Swapping side chains on a nanobody against a restriction endonuclease

The target is a restriction endonuclease, a DNA-cutting enzyme, from unclassified Eubacteriales; this sequence may be just one domain of it.

Target: MDGREFERFCAMLLQKNGFTKVQLTQASGDQGVDILAEKGGVQYAIQCKCYSSDLGNTPVQEVNAGRMIYGRHVGVVMTNRYFTRGAKEAAAQTNVLLWDRDTMKDFMRNI

Starting nanobody: QVQLVESGGGLVQAGGSLRLSCAASGSISINSRMGWYRQAPGKQRELVAAILFRFFEEYADSVKGRFTISRDNAKNTVYLQMNSLKPGDTAVYYCNLKIINSPGDEDYWGQGTQVTVSS

Co-folded model of the target and the binder:
């Protein structure tokens, strides 16, 4: 699976859901942030993960650090899978949102 | 222009199975939705199943657990495996392809294939 394909798919999905200034970051080494976007005056730093298993807390920590480097209000981990309890607990203590498979499917209702 | 070629419909006894195929001509962006809609006489066309990208499947509630959609992106082909068929599944089944673009999506439809489930 080409992770860059999933990032481009996520970027398209955001555009269809009213996000603006949607920009893909560099393909590697970009501080755990794959997409920058805005909606309703909120600036987002988004990490996209296309895995075969559920996500733990590591992506949450990565995007939170990346969010601060990019000067964004909110971090997001966006995935085709689900999050473990540990990931949900970590996100609850940070400015990180978890957009799991069900959330992504909600975004797809406009497609 | 994209052309959609459907196959696999027919007459089957209740409880039986059918597999529909739909092949799209040309090179199709992976940022696309392929799927199946059906229309029974006197009813509106309804979504049966669709797959977006590589693995975001959607099913009508009436077919969950019985139908499986899959997509072979190398062949630009979508399949619908229909198991445990019921007379209520009788309809014309239409293949649909939506290519996701900005500003406008491109929407393509097949000619339809009849599925008839006898009791």
């Amino acid at each position: 699976m080409d992770g860059r394909e999933f990032e481009r798919f996520c970027a398209m999905l955001l555009q269809k859901n009213g996000f603006t200034k949607v920009q893909l970051t560099q393909a590697s080494g970009d501080q755990g942030v794959d997409i920058l976007a805005e909606k309703g005056g909120v600036q987002y730093a988004i990490q996209c993960k296309c895995y075969s298993s559920d996500l733990g807390n590591t992506p949450v920590q990565e995007v939170n650090a990346g969010r601060m480097i990019y000067g964004r209000h909110v971090g997001v981990v966006m995935t085709n899978r689900y999050f473990t309890r540990g990931a949900k607990e970590a996100a609850a203590q940070t400015n990180v949102l978890l957009w799991d498979r069900d959330t992504m499917k909600d975004f797809m209702r406009n497609i | 222009q994209v052309q959609l070629v459907e196959s696999g419909g027919g007459l089957v006894q209740a409880g039986g199975s059918l597999r529909l195929s739909c092949a799209a001509s040309g090179s199709i962006s992976i940022n696309s939705r392929m799927g199946w809609y059906r229309q029974a006489p006197g009813k509106q066309r309804e979504l049966v199943a669709a797959i977006l990208f590589r693995f975001f499947e959607e099913y009508a509630d009436s077919v969950k657990g019985r139908f499986t959609i899959s997509r072979d992106n190398a062949k630009n082909t979508v399949y619908l495996q229909m198991n445990s068929l019921k007379p209520g599944d009788t309809a014309v089944y239409y293949c649909n392809l939506k290519i996701i673009n900005s500003p406008g999506d491109e929407d393509y439809w097949g000619q339809g294939t009849q599925v008839t489930v006898s009791s």

The site is largely helical, spanning target residues E5 to K16 and R101 to M108, with M1, C50, N80 and I111 contributed by loops. Numbering runs sequentially along each chain, not by an antibody scheme. Every structure and outcome here is a computational prediction, and none comes from an assay. Each mutant is built on the best design so far and compared with it.

The first mutant combines R33K in CDR1 with S102I in CDR3. Neither original residue keeps steady contact with the target. The predicted effect of the pair is to strengthen binding, and both swaps are kept. K33 hydrogen-bonds to the backbone of target I111, while I102 lies against target M12 and Q15. Either could explain the gain, since each puts an idle position to work.

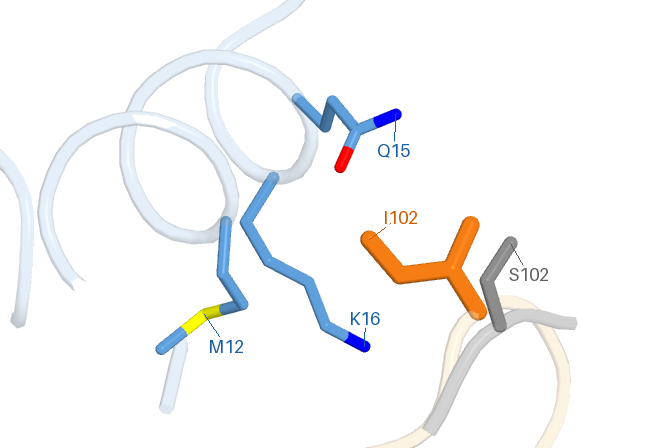
S102I beside target M12, Q15 and K16, with the old side chain gray, the new one orange and target residues blue. Only one of the repeated predictions is pictured each time, with dashes for its possible hydrogen bonds; the discussion ignores those that don't recur across predictions.

F53V and F56W come together in CDR2. F53 rests on target E5, F6 and F9, and F56 on target F6, F9, N80, R101, M104 and M108. Predicted engagement of the target wanes sharply, and the mutant is dropped. It has no reliable pose to inspect. Valine may cover too little, tryptophan may need too much room, or both.

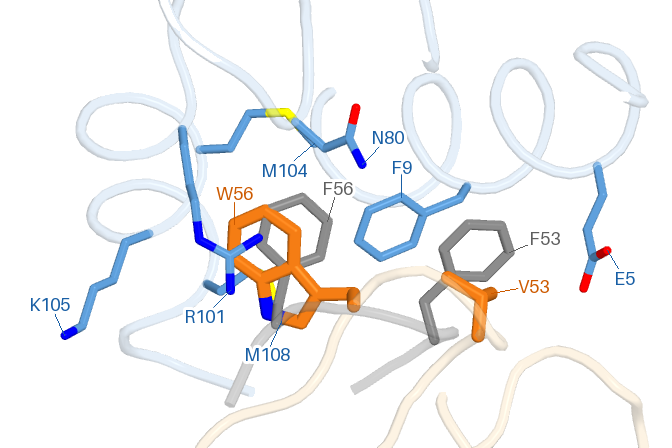
F56W and F53V with target E5, F9, N80, R101, M104, K105 and M108.

N31I replaces a CDR1 asparagine that touches target F9. Following this swap, the nanobody is predicted to bind more strongly, and I31 is carried forward. It reaches target R8 and M12 as well as F9, and binder I100 and I102 now meet target K16. A hydrocarbon side chain probably suits this greasy helix face better than a polar amide.

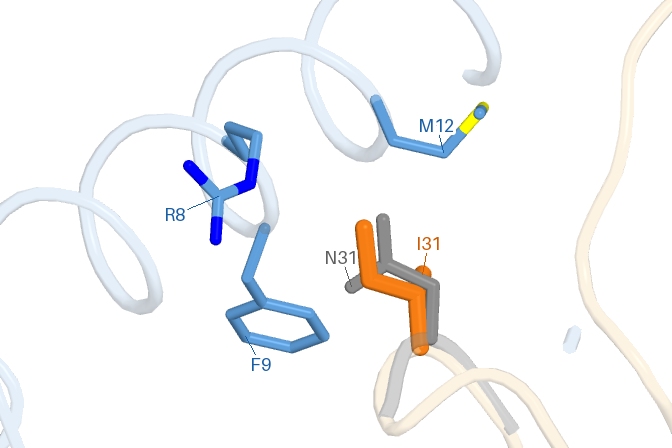
N31I with target R8, F9 and M12.

The next mutant carries F53S and F56H. At this point F53 covers target M1, E5, F6 and F9, and F56 covers F9, N80, R101, M104 and M108. What the pair does to modelled binding is weaken it greatly, so it is discarded. The model cannot place this nanobody with confidence. Both replacements are smaller and more polar, likely a poor match for the hydrophobic surface, though their effects cannot be separated.

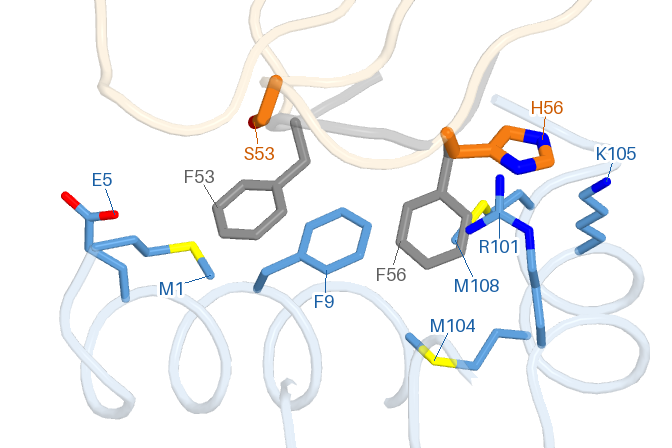
F56H and F53S, laid onto the earlier design's pose, with target M1, E5, F9, R101, M104, K105 and M108.

F55D in CDR2 is paired with N101G in CDR3. F55 sits against target M1, F6, C50 and N80 and makes a backbone hydrogen bond with target R101; binder N101 makes one with target K16. Computed engagement declines, and neither swap stays. Both backbone bonds survive, and D55 adds a hydrogen bond to target N80 and a salt bridge to target R101. The ring's packing is gone, however, and binder K98 and I100 lose target I111 and K16, respectively. The new polar bonds seem not to repay the lost nonpolar contact.

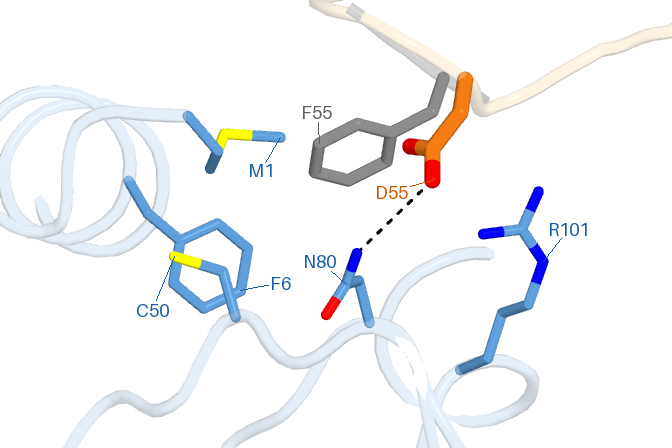
F55D with target M1, F6, C50, N80 and R101.

N101R changes only the binder asparagine with the backbone bond to target K16. Afterwards, the nanobody is expected to bind about as strongly as before, and the swap is not adopted. The bond persists, although binder I100 slips off target K16 and I102 off M12. A main-chain bond plausibly cares little which side chain is attached.

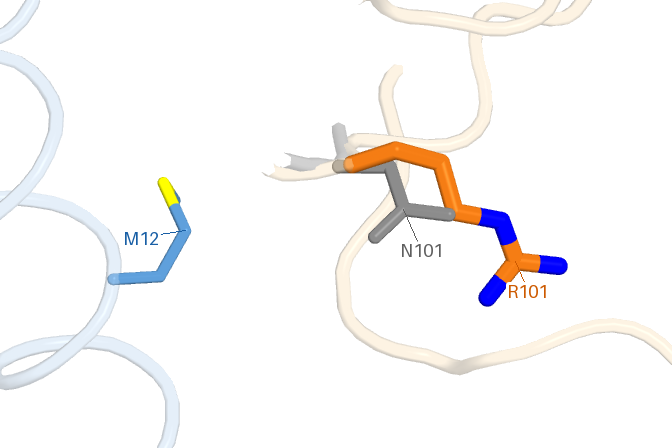
Binder N101R near target M12.

F53Y and R54G alter neighbors in CDR2. F53 lies over target M1, E5, F6 and F9, while R54 touches M1 and forms a salt bridge with E5. Their predicted effect is to weaken binding substantially, and they are set aside. Y53 keeps the ring's contacts and hydrogen-bonds to the backbone of target E5 and F6, but G54 holds nothing steadily. Binder L52 also loses target I111, and I100 loses K16. The missing salt bridge is a likely cost, though the tyrosine may share the blame.

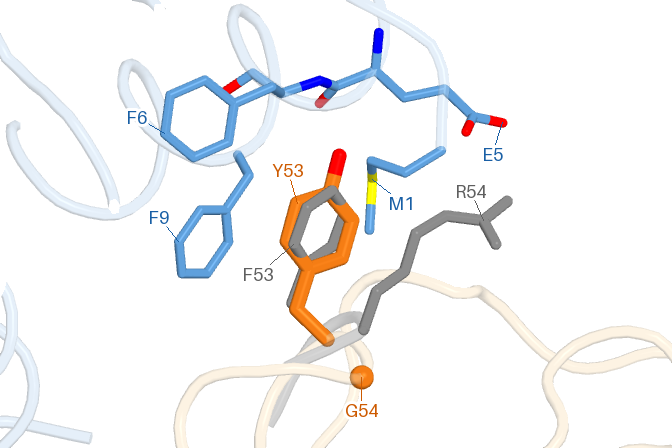
F53Y and R54G with target M1, E5, F6 and F9.

I102E puts a charge where isoleucine contacts target M12, Q15 and K16. Modelled engagement falls steeply, so I102 stays. The glutamate forms a salt bridge with target K16 but gives up the packing. Binder I30 gains target E5, while K98 and I100 lose I111 and K16. An exposed ion pair is probably worth less here than covering the methionine.

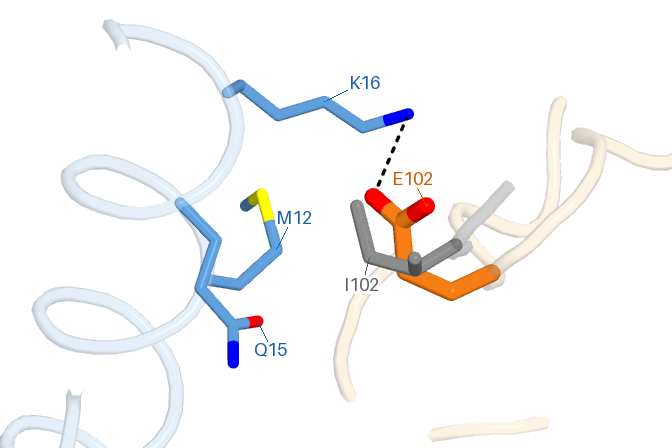
I102E with target M12, Q15 and K16.

Another mutant joins F53Y to G104L in CDR3. F53 contacts target M1, E5, F6 and F9, and binder G104 only grazes target K16. Following these swaps, the nanobody is predicted to bind more weakly, and both are dropped. Y53 hydrogen-bonds to the backbone of target F6 but loses M1, and L104 finds no lasting partner. Binder I30 picks up target E5, while F55 loses F6 and K98 loses I111. The hydroxyl may disturb nearby packing, or leucine may restrict a loop that glycine leaves flexible.

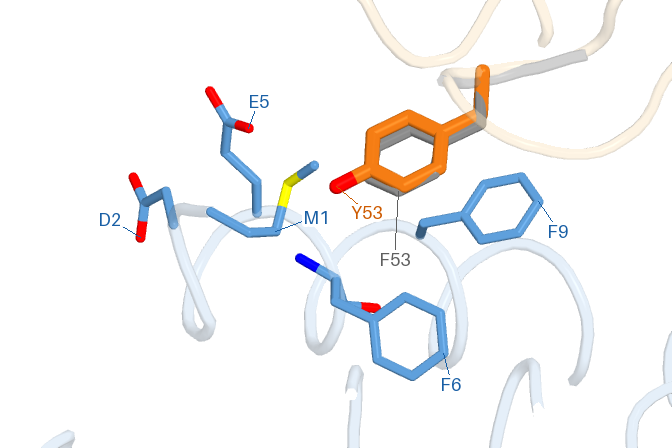
F53Y with target M1, D2, E5, F6 and F9.

L52F enlarges a CDR2 leucine that nestles against target F9, M108 and I111. What it does to computed binding is weaken it severely, and it is rejected. The ring touches the same residues, but binder K33 loses its bond to target I111, and I100 leaves K16. The extra bulk may push the surrounding contacts apart.

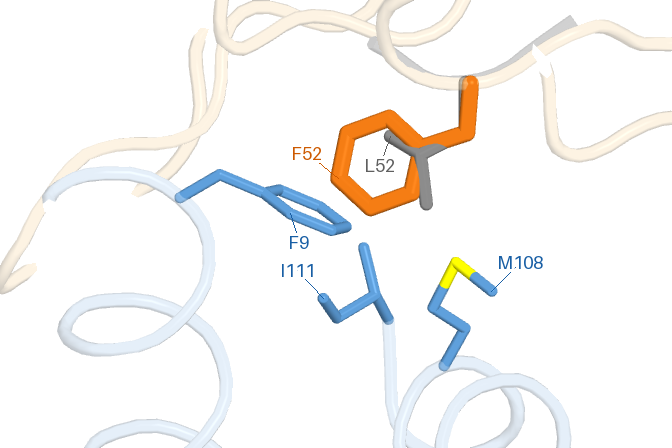
L52F with target F9, M108 and I111.

F56Q swaps out the ring that spans target F9, N80, R101, M104 and M108. Predicted engagement drops drastically, and F56 is retained. No dependable pose emerges. Because this swap stands alone, it shows that position 56 matters in its own right, probably because a flexible, polar glutamine cannot fill the space as a flat, nonpolar ring does.

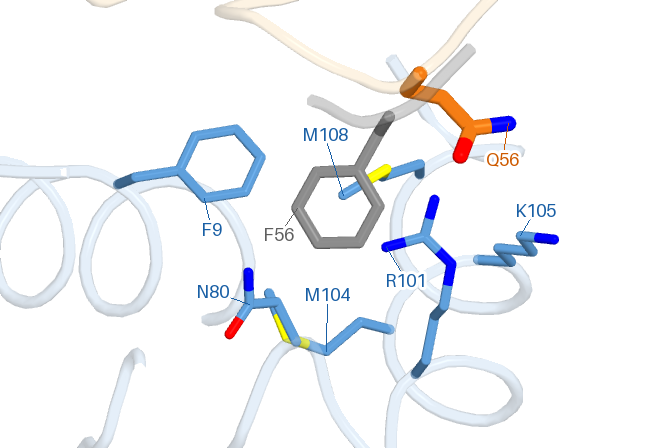
F56Q with target F9, N80, R101, M104, K105 and M108.

K33R restores the starting arginine, alongside F53K. K33 bonds to the backbone of target I111, and F53 rests on target M1, E5, F6 and F9. With both swaps, the nanobody is expected to bind more weakly, and neither is kept. R33 makes no steady contact, and K53 trades the ring's packing for a salt bridge with target E5. Binder F55 gains contact with target E5 and a backbone bond with N80, but I31 loses M12, and L52 loses M108 and I111. The lost packing plausibly outweighs these gains.

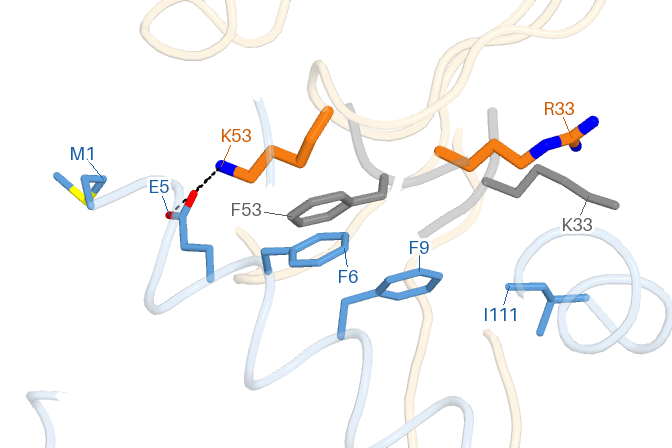
F53K and K33R with target M1, E5, F6, F9 and I111.

L52I changes the shape, but not the size, of the leucine against target F9, M108 and I111. Its predicted effect is to strengthen binding, and this mutant becomes the best design so far. I52 keeps target F9 and M108 but releases I111, which binder K33 now leans on, and binder I30 reaches target E5. Taken with L52F, this suggests a tight space where the right shape lets neighbors settle.

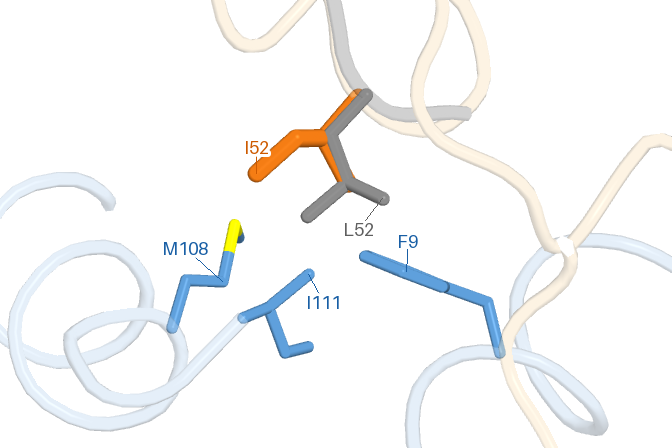
L52I with target F9, M108 and I111.

N101G, now alone, removes the side chain from the binder residue whose backbone bonds with target K16. Modelled engagement persists essentially unchanged, and N101 stays. Glycine makes the same bond, as arginine does. This points to F55D as the likely source of the earlier pair's loss.

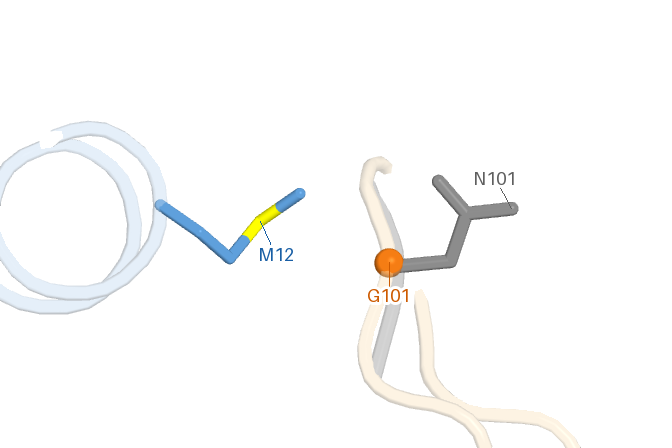
Binder N101G near target M12.

I52L and F55G are made together. I52 touches target F9 and M108; F55 touches target M1, F6, C50 and N80 and has its backbone bond with target R101. Following these swaps, the nanobody is predicted to bind far more weakly, and they are discarded. Its pose is too uncertain to read. Leucine is already the less favored residue at 52, and removing a ring probably compounds that.

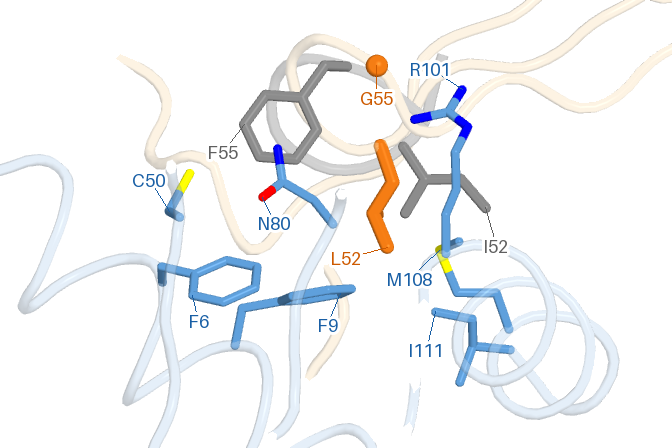
F55G and I52L with target F6, F9, C50, N80, R101, M108 and I111.

F55G by itself removes that ring from target M1, F6, C50 and N80 while leaving I52 in place. What it does to predicted binding is weaken it greatly, so F55 remains. The backbone bond with target R101 survives, but binder F53 and R54 both lose target E5, and K33 no longer packs against I111. The ring appears to support neighboring contacts as well as making its own.

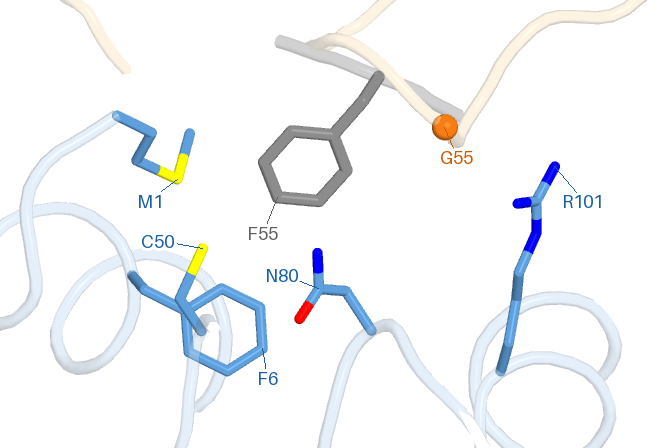
F55G with target M1, F6, C50, N80 and R101.

The best design overall carries N31I, R33K, L52I and S102I. It is predicted to bind far better than the starting nanobody, with a confidently modelled interface.

Final nanobody: QVQLVESGGGLVQAGGSLRLSCAASGSISIISKMGWYRQAPGKQRELVAAIIFRFFEEYADSVKGRFTISRDNAKNTVYLQMNSLKPGDTAVYYCNLKIINIPGDEDYWGQGTQVTVSS

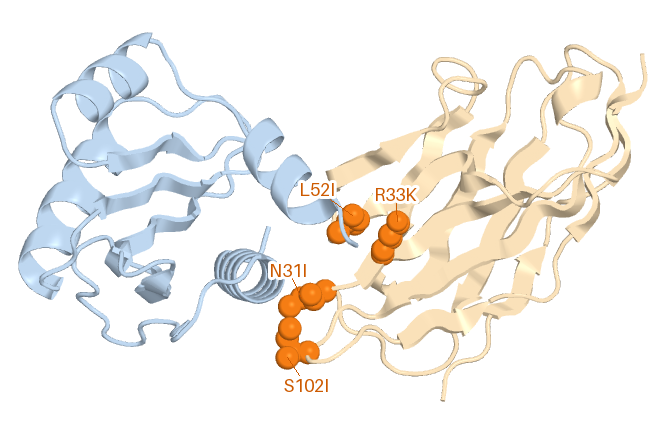
The whole final complex, with the target pale blue, the binder pale orange and side chains that differ from the start as orange spheres.

Against this target, the predictions favor well-fitted hydrophobic packing centered on CDR2. Binder F55 covers target M1, F6, C50 and N80, and F56 lies among target F9, M104 and M108; each loses heavily to a single swap. Phenylalanine also looks preferable at 53, though that position changes only in paired mutants. Isoleucine is favored at 52, against target F9 and M108, and at 31 and 102, where it joins binder I100 around target M12.

Polar contacts complete the modelled interface: binder R54 with target E5, D105 with target K16, and K33 with the backbone of target I111. Binder position 101 works through its backbone and tolerates asparagine, arginine or glycine. The predictions argue against adding bulk at 52, removing the CDR2 rings, or exchanging a well-packed hydrophobic side chain for a charged one, even when a salt bridge results.